# Shaping a minibinder for a PTS subunit IIB

The target is subunit IIB of a PTS sugar transporter from Erysipelotrichaceae, possibly one domain of the full protein. The site is made mostly of loops, with helical residues alongside.

Target sequence: MKILLLCCFGVSVDVLKKRMLQQIEEEQLDYTISVSALSEASLTGKDADVILLTPQVRFNLSKIKSLFPEKEVSCIDAQDFKQGNGQAVIAFVKNYLGNKDKK

Starting binder, 85 residues: SLVARMRELIAEVQDIINNDLGDSGRRRRRAVERRYERVVDRYLDGDADRLSDEQRAEFERLAKEFLDRMPELARELKRARRAAQ

Predicted starting complex, target first:
Amino acid sequence: MKILLLCCFGVSVDVLKKRMLQQIEEEQLDYTISVSALSEASLTGKDADVILLTPQVRFNLSKIKSLFPEKEVSCIDAQDFKQGNGQAVIAFVKNYLGNKDKK
Amino acid sequence: SLVARMRELIAEVQDIINNDLGDSGRRRRRAVERRYERVVDRYLDGDADRLSDEQRAEFERLAKEFLDRMPELARELKRARRAAQ
């Protein structure tokens, strides 16, 4: 399971990524996380199963969905991003995957 | 206003591309990136509720235009640095 975080300018999402990785390890999930600038999305998104945009790039959400219409493309909740709430972001991904499995 | 601030940011990016691709332009790029983040953070933290529907749509169009221009600025700064080596 490959999660891609898309950000504006290659600026660090290190705190959120670190807390997401901690949550993945605690729950023993088979998830990996990659980070990419928005400008690289057409290349880096090809290998991702889930693509998450930071709030600062949410204005390009429809563009990214158009590049990958078969993939989950969502924006991280602004409060979760601001607070570095890795648990909430991982819960979102798990809930998506759980709903997909029921269908 | 938030719309005016976004227009200023786009104009700043264009000026850097056109006129300032050295060390000063690289510093201005970082400043523009920080300003964009502050303007968008204000928009998301509640200031959008004080705008009309037309103003929100214009802000979001300009924010998308800004995000589309920043890869161009990065490429131009990189090319100028390589040419100076």
């Amino acid at each position: 399971m490959k999660i891609l975080l898309l950000c504006c300018f290659g600026v660090s999402v290190d705190v959120l990524k670190k807390r997401m990785l901690q949550q993945i390890e605690e729950e023993q999930l088979d998830y990996t996380i990659s980070v990419s600038a928005l400008s690289e999305a057409s290349l880096t998104g090809k290998d991702a199963d889930v693509i998450l945009l930071t709030p600062q790039v949410r204005f390009n959400l429809s563009k990214i969905k158009s590049l990958f219409p078969e993939k989950e493309v969502s924006c991280i909740d602004a409060q979760d991003f601001k607070q570095g709430n890795g648990q909430a972001v991982i819960a979102f991904v798990k809930n998506y995957l759980g709903n997909k499995d029921k269908k | 206003s938030l719309v005016a601030r976004m227009r200023e940011l786009i104009a700043e990016v264009q000026d850097i591309i056109n006129n300032d691709l050295g060390d000063s332009g690289r510093r201005r790029r970082r400043a523009v990136e920080r300003r964009y983040e502050r303007v968008v953070d204000r928009y998301l933290d509640g200031d959008a509720d004080r705008l009309s529907d037309e103003q929100r749509a214009e802000f979001e169009r300009l924010a998308k235009e800004f995000l589309d221009r920043m890869p161009e600025l990065a490429r131009e700064l990189k090319r100028a640095r390589r040419a100076a080596q």

The binder's helices 2 and 3 face a target loop carrying Cys8 and Phe9, another running from Pro55 to Asn60, and the nearby Leu38 and Ser39. Every structure and outcome here is predicted by computer, with nothing measured in a laboratory. Each mutant changes the binder and is compared with the parent, the best design so far.

## Around the target's Phe9 loop

Q: Binder Val32 makes no lasting target contact, and Glu37 only grazes target Phe9 and Val11. What do Val32Ile and Glu37Asn do together?

A: The mutant comes out far ahead in the prediction and becomes the parent. Asn37 hydrogen-bonds to the backbone of target Phe9, while Ile32 stays off the target. Binder Leu67 also reaches that phenylalanine, and Pro71 loosens against target Ser39. An amide can donate a hydrogen bond where a carboxylate cannot, which may explain the gain, though neither change is tested alone.

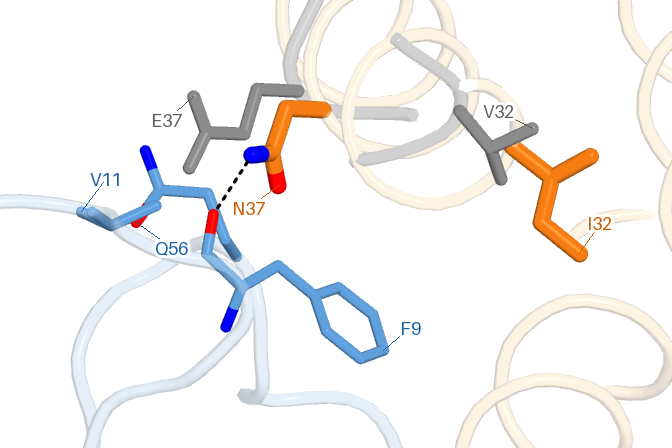
Glu37Asn and Val32Ile near target Phe9, Val11 and Gln56, with old side chains gray, new ones orange and target residues blue. Throughout, dashed lines are the polar contacts of just the one model drawn; some don't hold up in repeat predictions, and the text doesn't count them.

Q: Binder Ala11 is off the interface, Glu33 rests on target Phe9, and Pro71 brushes target Ser39. How does a mutant with Ala11Glu, Glu33Trp and Pro71Val fare?

A: It comes out ahead in the prediction, and all three changes are kept. Trp33 covers target Cys8 and Phe9, Val71 meets target Leu38 and Ser39, and Glu11 contacts nothing on the target. Binder Arg30 also settles against target Phe9 as Tyr36 leaves it. Broader nonpolar contact plausibly helps, and replacing proline may steady helix 3, but the credit cannot be divided.

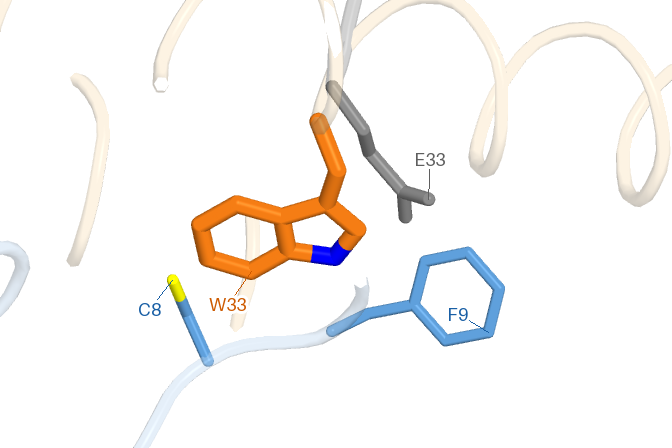
Glu33Trp beside target Cys8 and Phe9.

## Facing the target's Pro55 and Gln56

Q: Binder Tyr36 lies against target Gln56 and hydrogen-bonds to its backbone. What happens with Tyr36Lys?

A: The prediction puts this mutant far behind, with no reliable placement on the target. A flexible, charged lysine probably cannot replace a rigid ring that both fills space and positions a hydroxyl. Tyr36 stays.

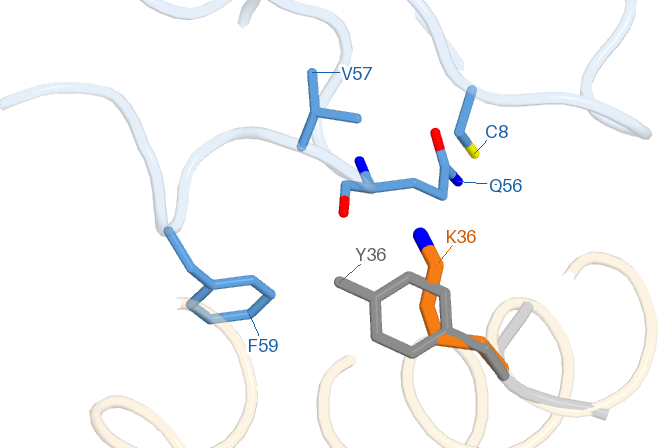
Tyr36Lys laid onto the parent's pose, near target Cys8, Gln56, Val57 and Phe59.

Q: Binder Leu44 sits against target Pro55. What is the effect of Leu44Ala?

A: It comes out behind in the prediction, so leucine remains. Ala44 loses Pro55 and just skims target Arg58. Binder Trp33 and Arg75 find new contacts, but Asn37 loses its backbone hydrogen bond and Asp45 its salt bridge to target Lys82. Leucine's bulk seems to keep helix 2 seated.

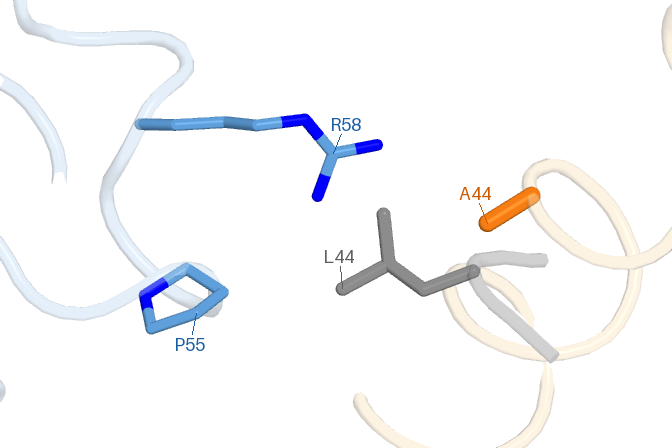
Leu44Ala near target Pro55 and Arg58.

## Around the margins of the interface

Q: Binder Arg29, in helix 2, has no stable contact with the target. Does Arg29Gln matter?

A: This mutant comes out ahead in the prediction and is the new parent. Gln29 is also clear of the target, so contacts do not explain the gain. Removing a charge from an arginine-rich stretch may ease repulsion within the binder.

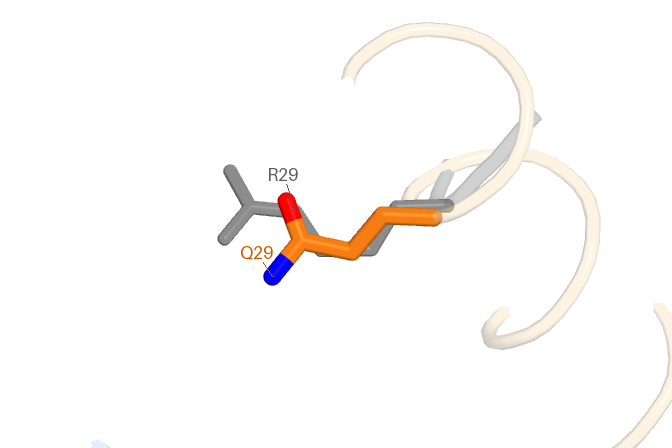
Arg29Gln, with no target residue close enough to draw.

Q: Binder Glu76 and Leu77, in helix 3, both lie off the target. What follows from Glu76Arg with Leu77Met?

A: Mutant and parent come out about level in the prediction, and the parent is retained. Neither new side chain engages the target.

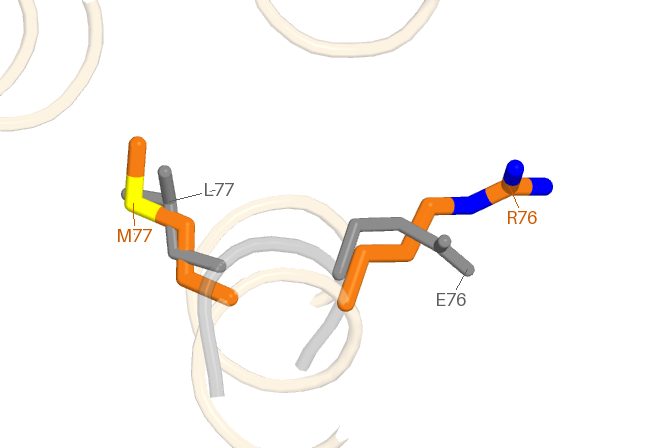
Glu76Arg and Leu77Met, with no target residue in range.

Q: What about Leu77Met alone, at that same non-contacting position?

A: The prediction shows essentially no difference, and the change is dropped. Methionine also misses the target and probably fills leucine's nonpolar role.

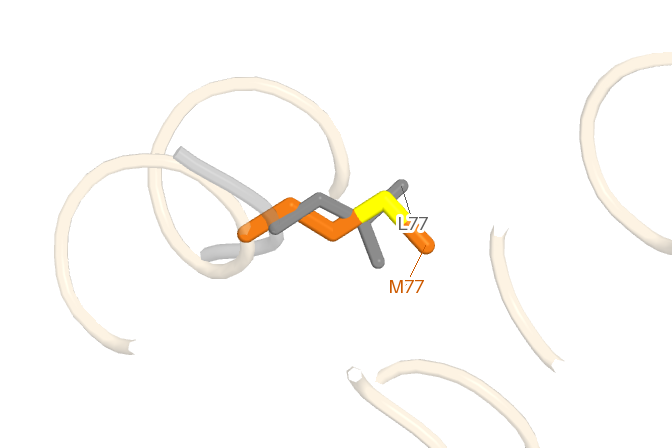
Leu77Met, with no target residue nearby.

Q: Binder Ala48 sits in a loop, without target contacts. How does Ala48Lys compare?

A: It comes out even in the prediction and is not adopted. Lys48 finds no target partner for its charge.

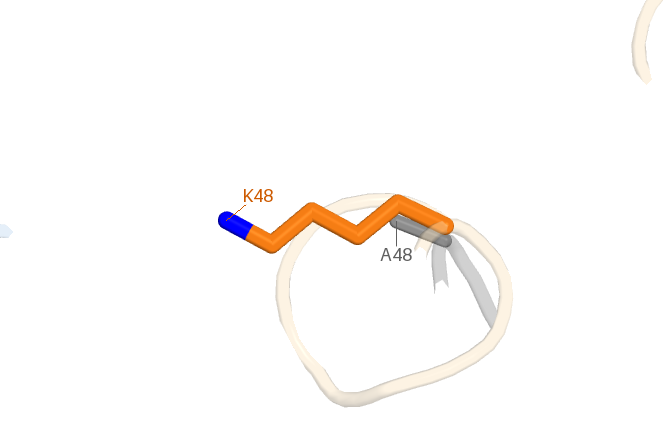
Ala48Lys, with no target residue close enough to show.

Q: Binder Arg34 leans on target Phe9, while binder Arg38 is clear of the target. What do Arg34Val and Arg38Phe bring?

A: The pair finishes roughly level in the prediction, leaving the parent in place. Val34 hardly reaches the target's Phe9, and Phe38 makes no lasting contact. The Arg34 contact appears dispensable, at least in this combination.

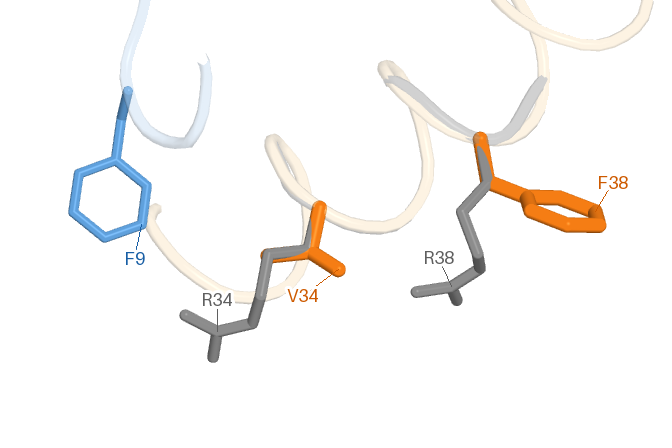
Arg34Val and Arg38Phe, shown with target Phe9.

Q: Binder Glu76 has no target partner. What does Glu76Arg do by itself?

A: In the prediction it is neither ahead nor behind, so glutamate stays. Arg76 has no partner either, which likely explains why reversing the charge matters so little.

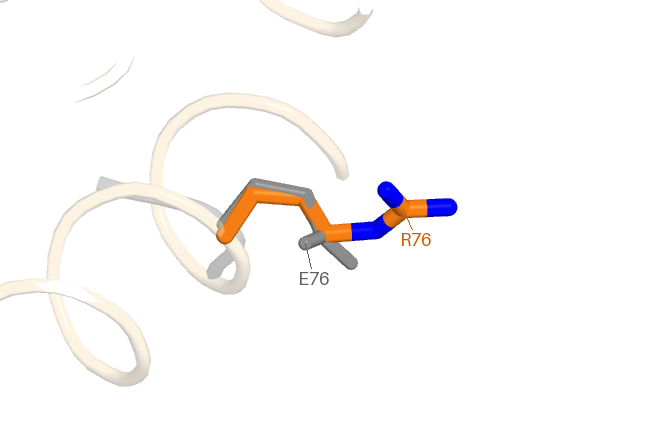
Glu76Arg, with no target residue in range.

Q: Binder Arg75 holds no persistent target contact in the parent. How does Arg75Glu turn out?

A: The prediction has it about tied, and it is not carried forward. Glu75 likewise stays off the target.

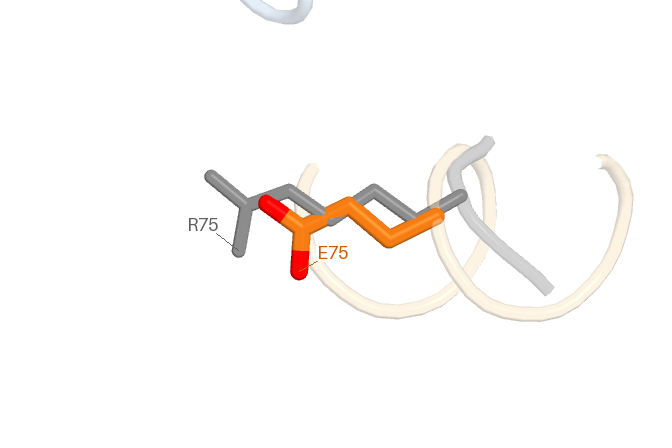
Arg75Glu, with no target residue nearby.

Q: Binder Arg50, in the loop between helices 2 and 3, does not engage the target. What comes of Arg50Leu?

A: The mutant falls far behind in the prediction and is discarded. No dependable binding pose emerges, and target contacts offer no explanation. Arginine may support the loop that aligns the two helices.

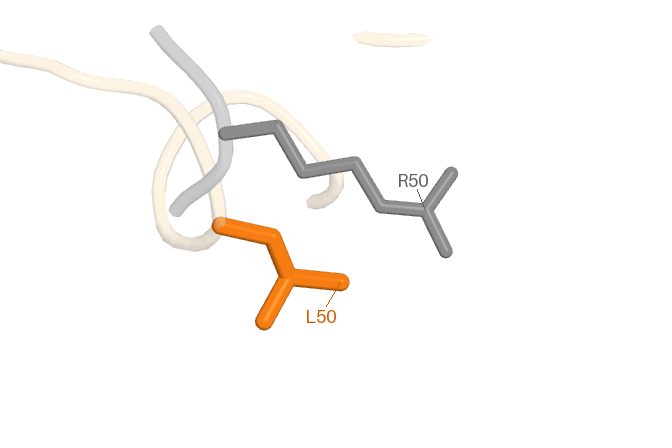
Arg50Leu laid onto the parent's pose, with no target residue close enough to draw.

## Against the target's Phe9 and Phe59

Q: Binder Arg30 touches target Phe9, while Glu60 lies against target Phe59 and forms a salt bridge with target Arg58. Where do Arg30Tyr and Glu60Ile leave the design?

A: They leave it behind in the prediction, and the parent stands. Tyr30 and Ile60 keep the ring contacts, but the salt bridge disappears, as do the hydrogen bonds from binder Asn37 to target Phe9 and from binder Asp68 to target Asn60. New packing elsewhere apparently fails to offset these polar losses, though neither change can be singled out.

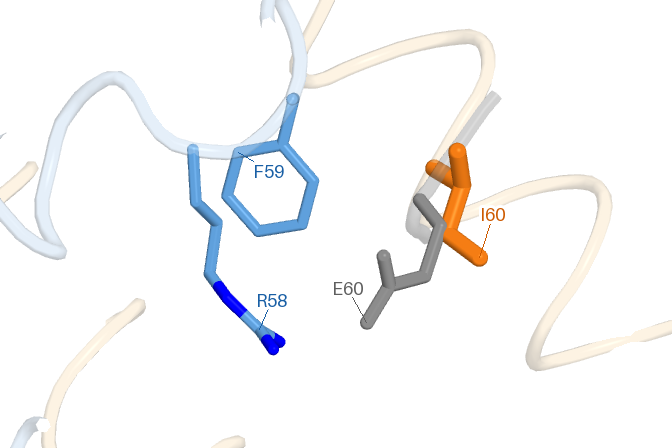
Glu60Ile beside target Arg58 and Phe59.

Q: Binder Arg34 rests against target Phe9. What is the result of Arg34Leu?

A: It comes out on a par with the parent in the prediction, so arginine remains. Leu34 preserves the contact. Together with the earlier valine mutant, this suggests the position needs no positive charge.

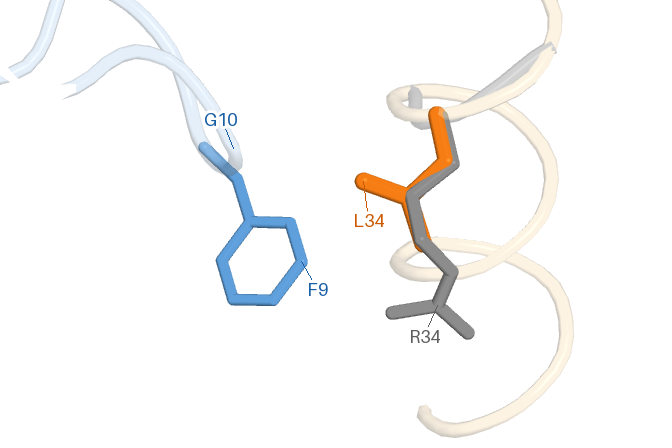
Arg34Leu near target Phe9 and Gly10.

Q: Binder Tyr43 touches target Phe59, and Leu67 nestles among target Leu38, Val57, Phe59 and Asn60. How do Tyr43Trp and Leu67Phe perform?

A: This mutant comes out far behind in the prediction, and neither change is kept. Trp43 still meets target Phe59, but Phe67 loses that contact while holding the rest. Binder Glu60 loses its salt bridge, Asp68 its hydrogen bond, and Val71 its contact with target Leu38. The larger rings may crowd the site and displace helix 3, although either could be responsible.

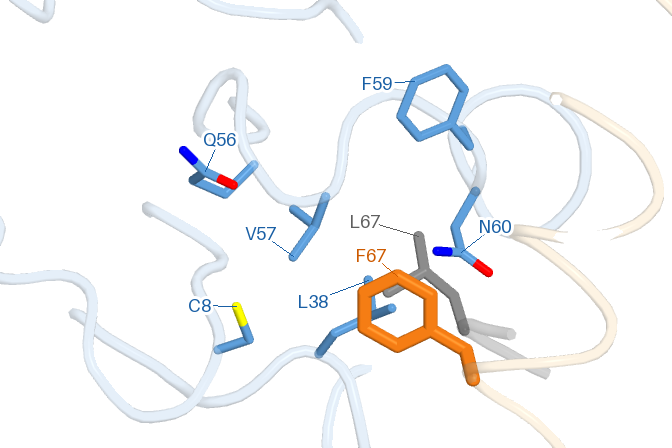
Leu67Phe among target Cys8, Leu38, Gln56, Val57, Phe59 and Asn60.

Q: Binder Tyr43 lies against target Phe59, and Ala74 grazes target Ser39. What happens with Tyr43Phe and Ala74Gly?

A: The prediction places the mutant behind, and the parent is unchanged. Phe43 keeps the ring contact, while Gly74 no longer reaches the target. Losing the hydroxyl could matter, or glycine could weaken helix 3; this pair cannot distinguish the two.

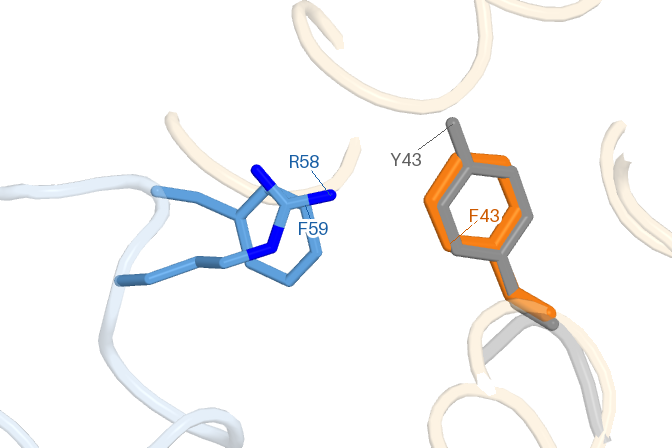
Tyr43Phe near target Arg58 and Phe59.

## The whole interface

The best design carries Ala11Glu, Arg29Gln, Val32Ile, Glu33Trp, Glu37Asn and Pro71Val. It comes out far ahead of the starting binder in the prediction, with a confidently modelled interface.

Final sequence: SLVARMRELIEEVQDIINNDLGDSGRRRQRAIWRRYNRVVDRYLDGDADRLSDEQRAEFERLAKEFLDRMVELARELKRARRAAQ

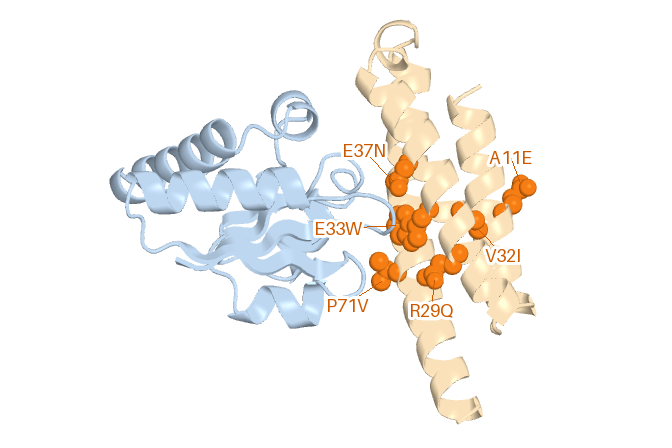
The final complex, with the target pale blue, the binder pale orange and side chains that differ from the start as orange spheres.

The predictions favor a binder that encloses both target phenylalanines. At target Phe9, the favored design offers a broad aromatic ring at binder position 33 and a hydrogen-bonding amide at 37. Around target Phe59 it places Val40, Tyr43, Ala63 and Leu67, with a compact nonpolar Val71 beside target Leu38. Several of these preferences rest on combined changes. Single changes support tyrosine at binder position 36, against target Gln56, and leucine's bulk at 44, against target Pro55.

Acidic binder residues complete the modelled interface: Asp45, Glu60 and Asp68 pair with target Lys82, Arg58 and Lys63, respectively. Binder positions 34, 48 and 75 to 77 tolerate the changes tried, while away from the target the predictions prefer Gln29 and Arg50. They argue against lysine at 36, alanine at 44, leucine at 50, and enlarging 43 and 67 together, and they suggest caution about removing the acid at 60 or putting glycine in helix 3.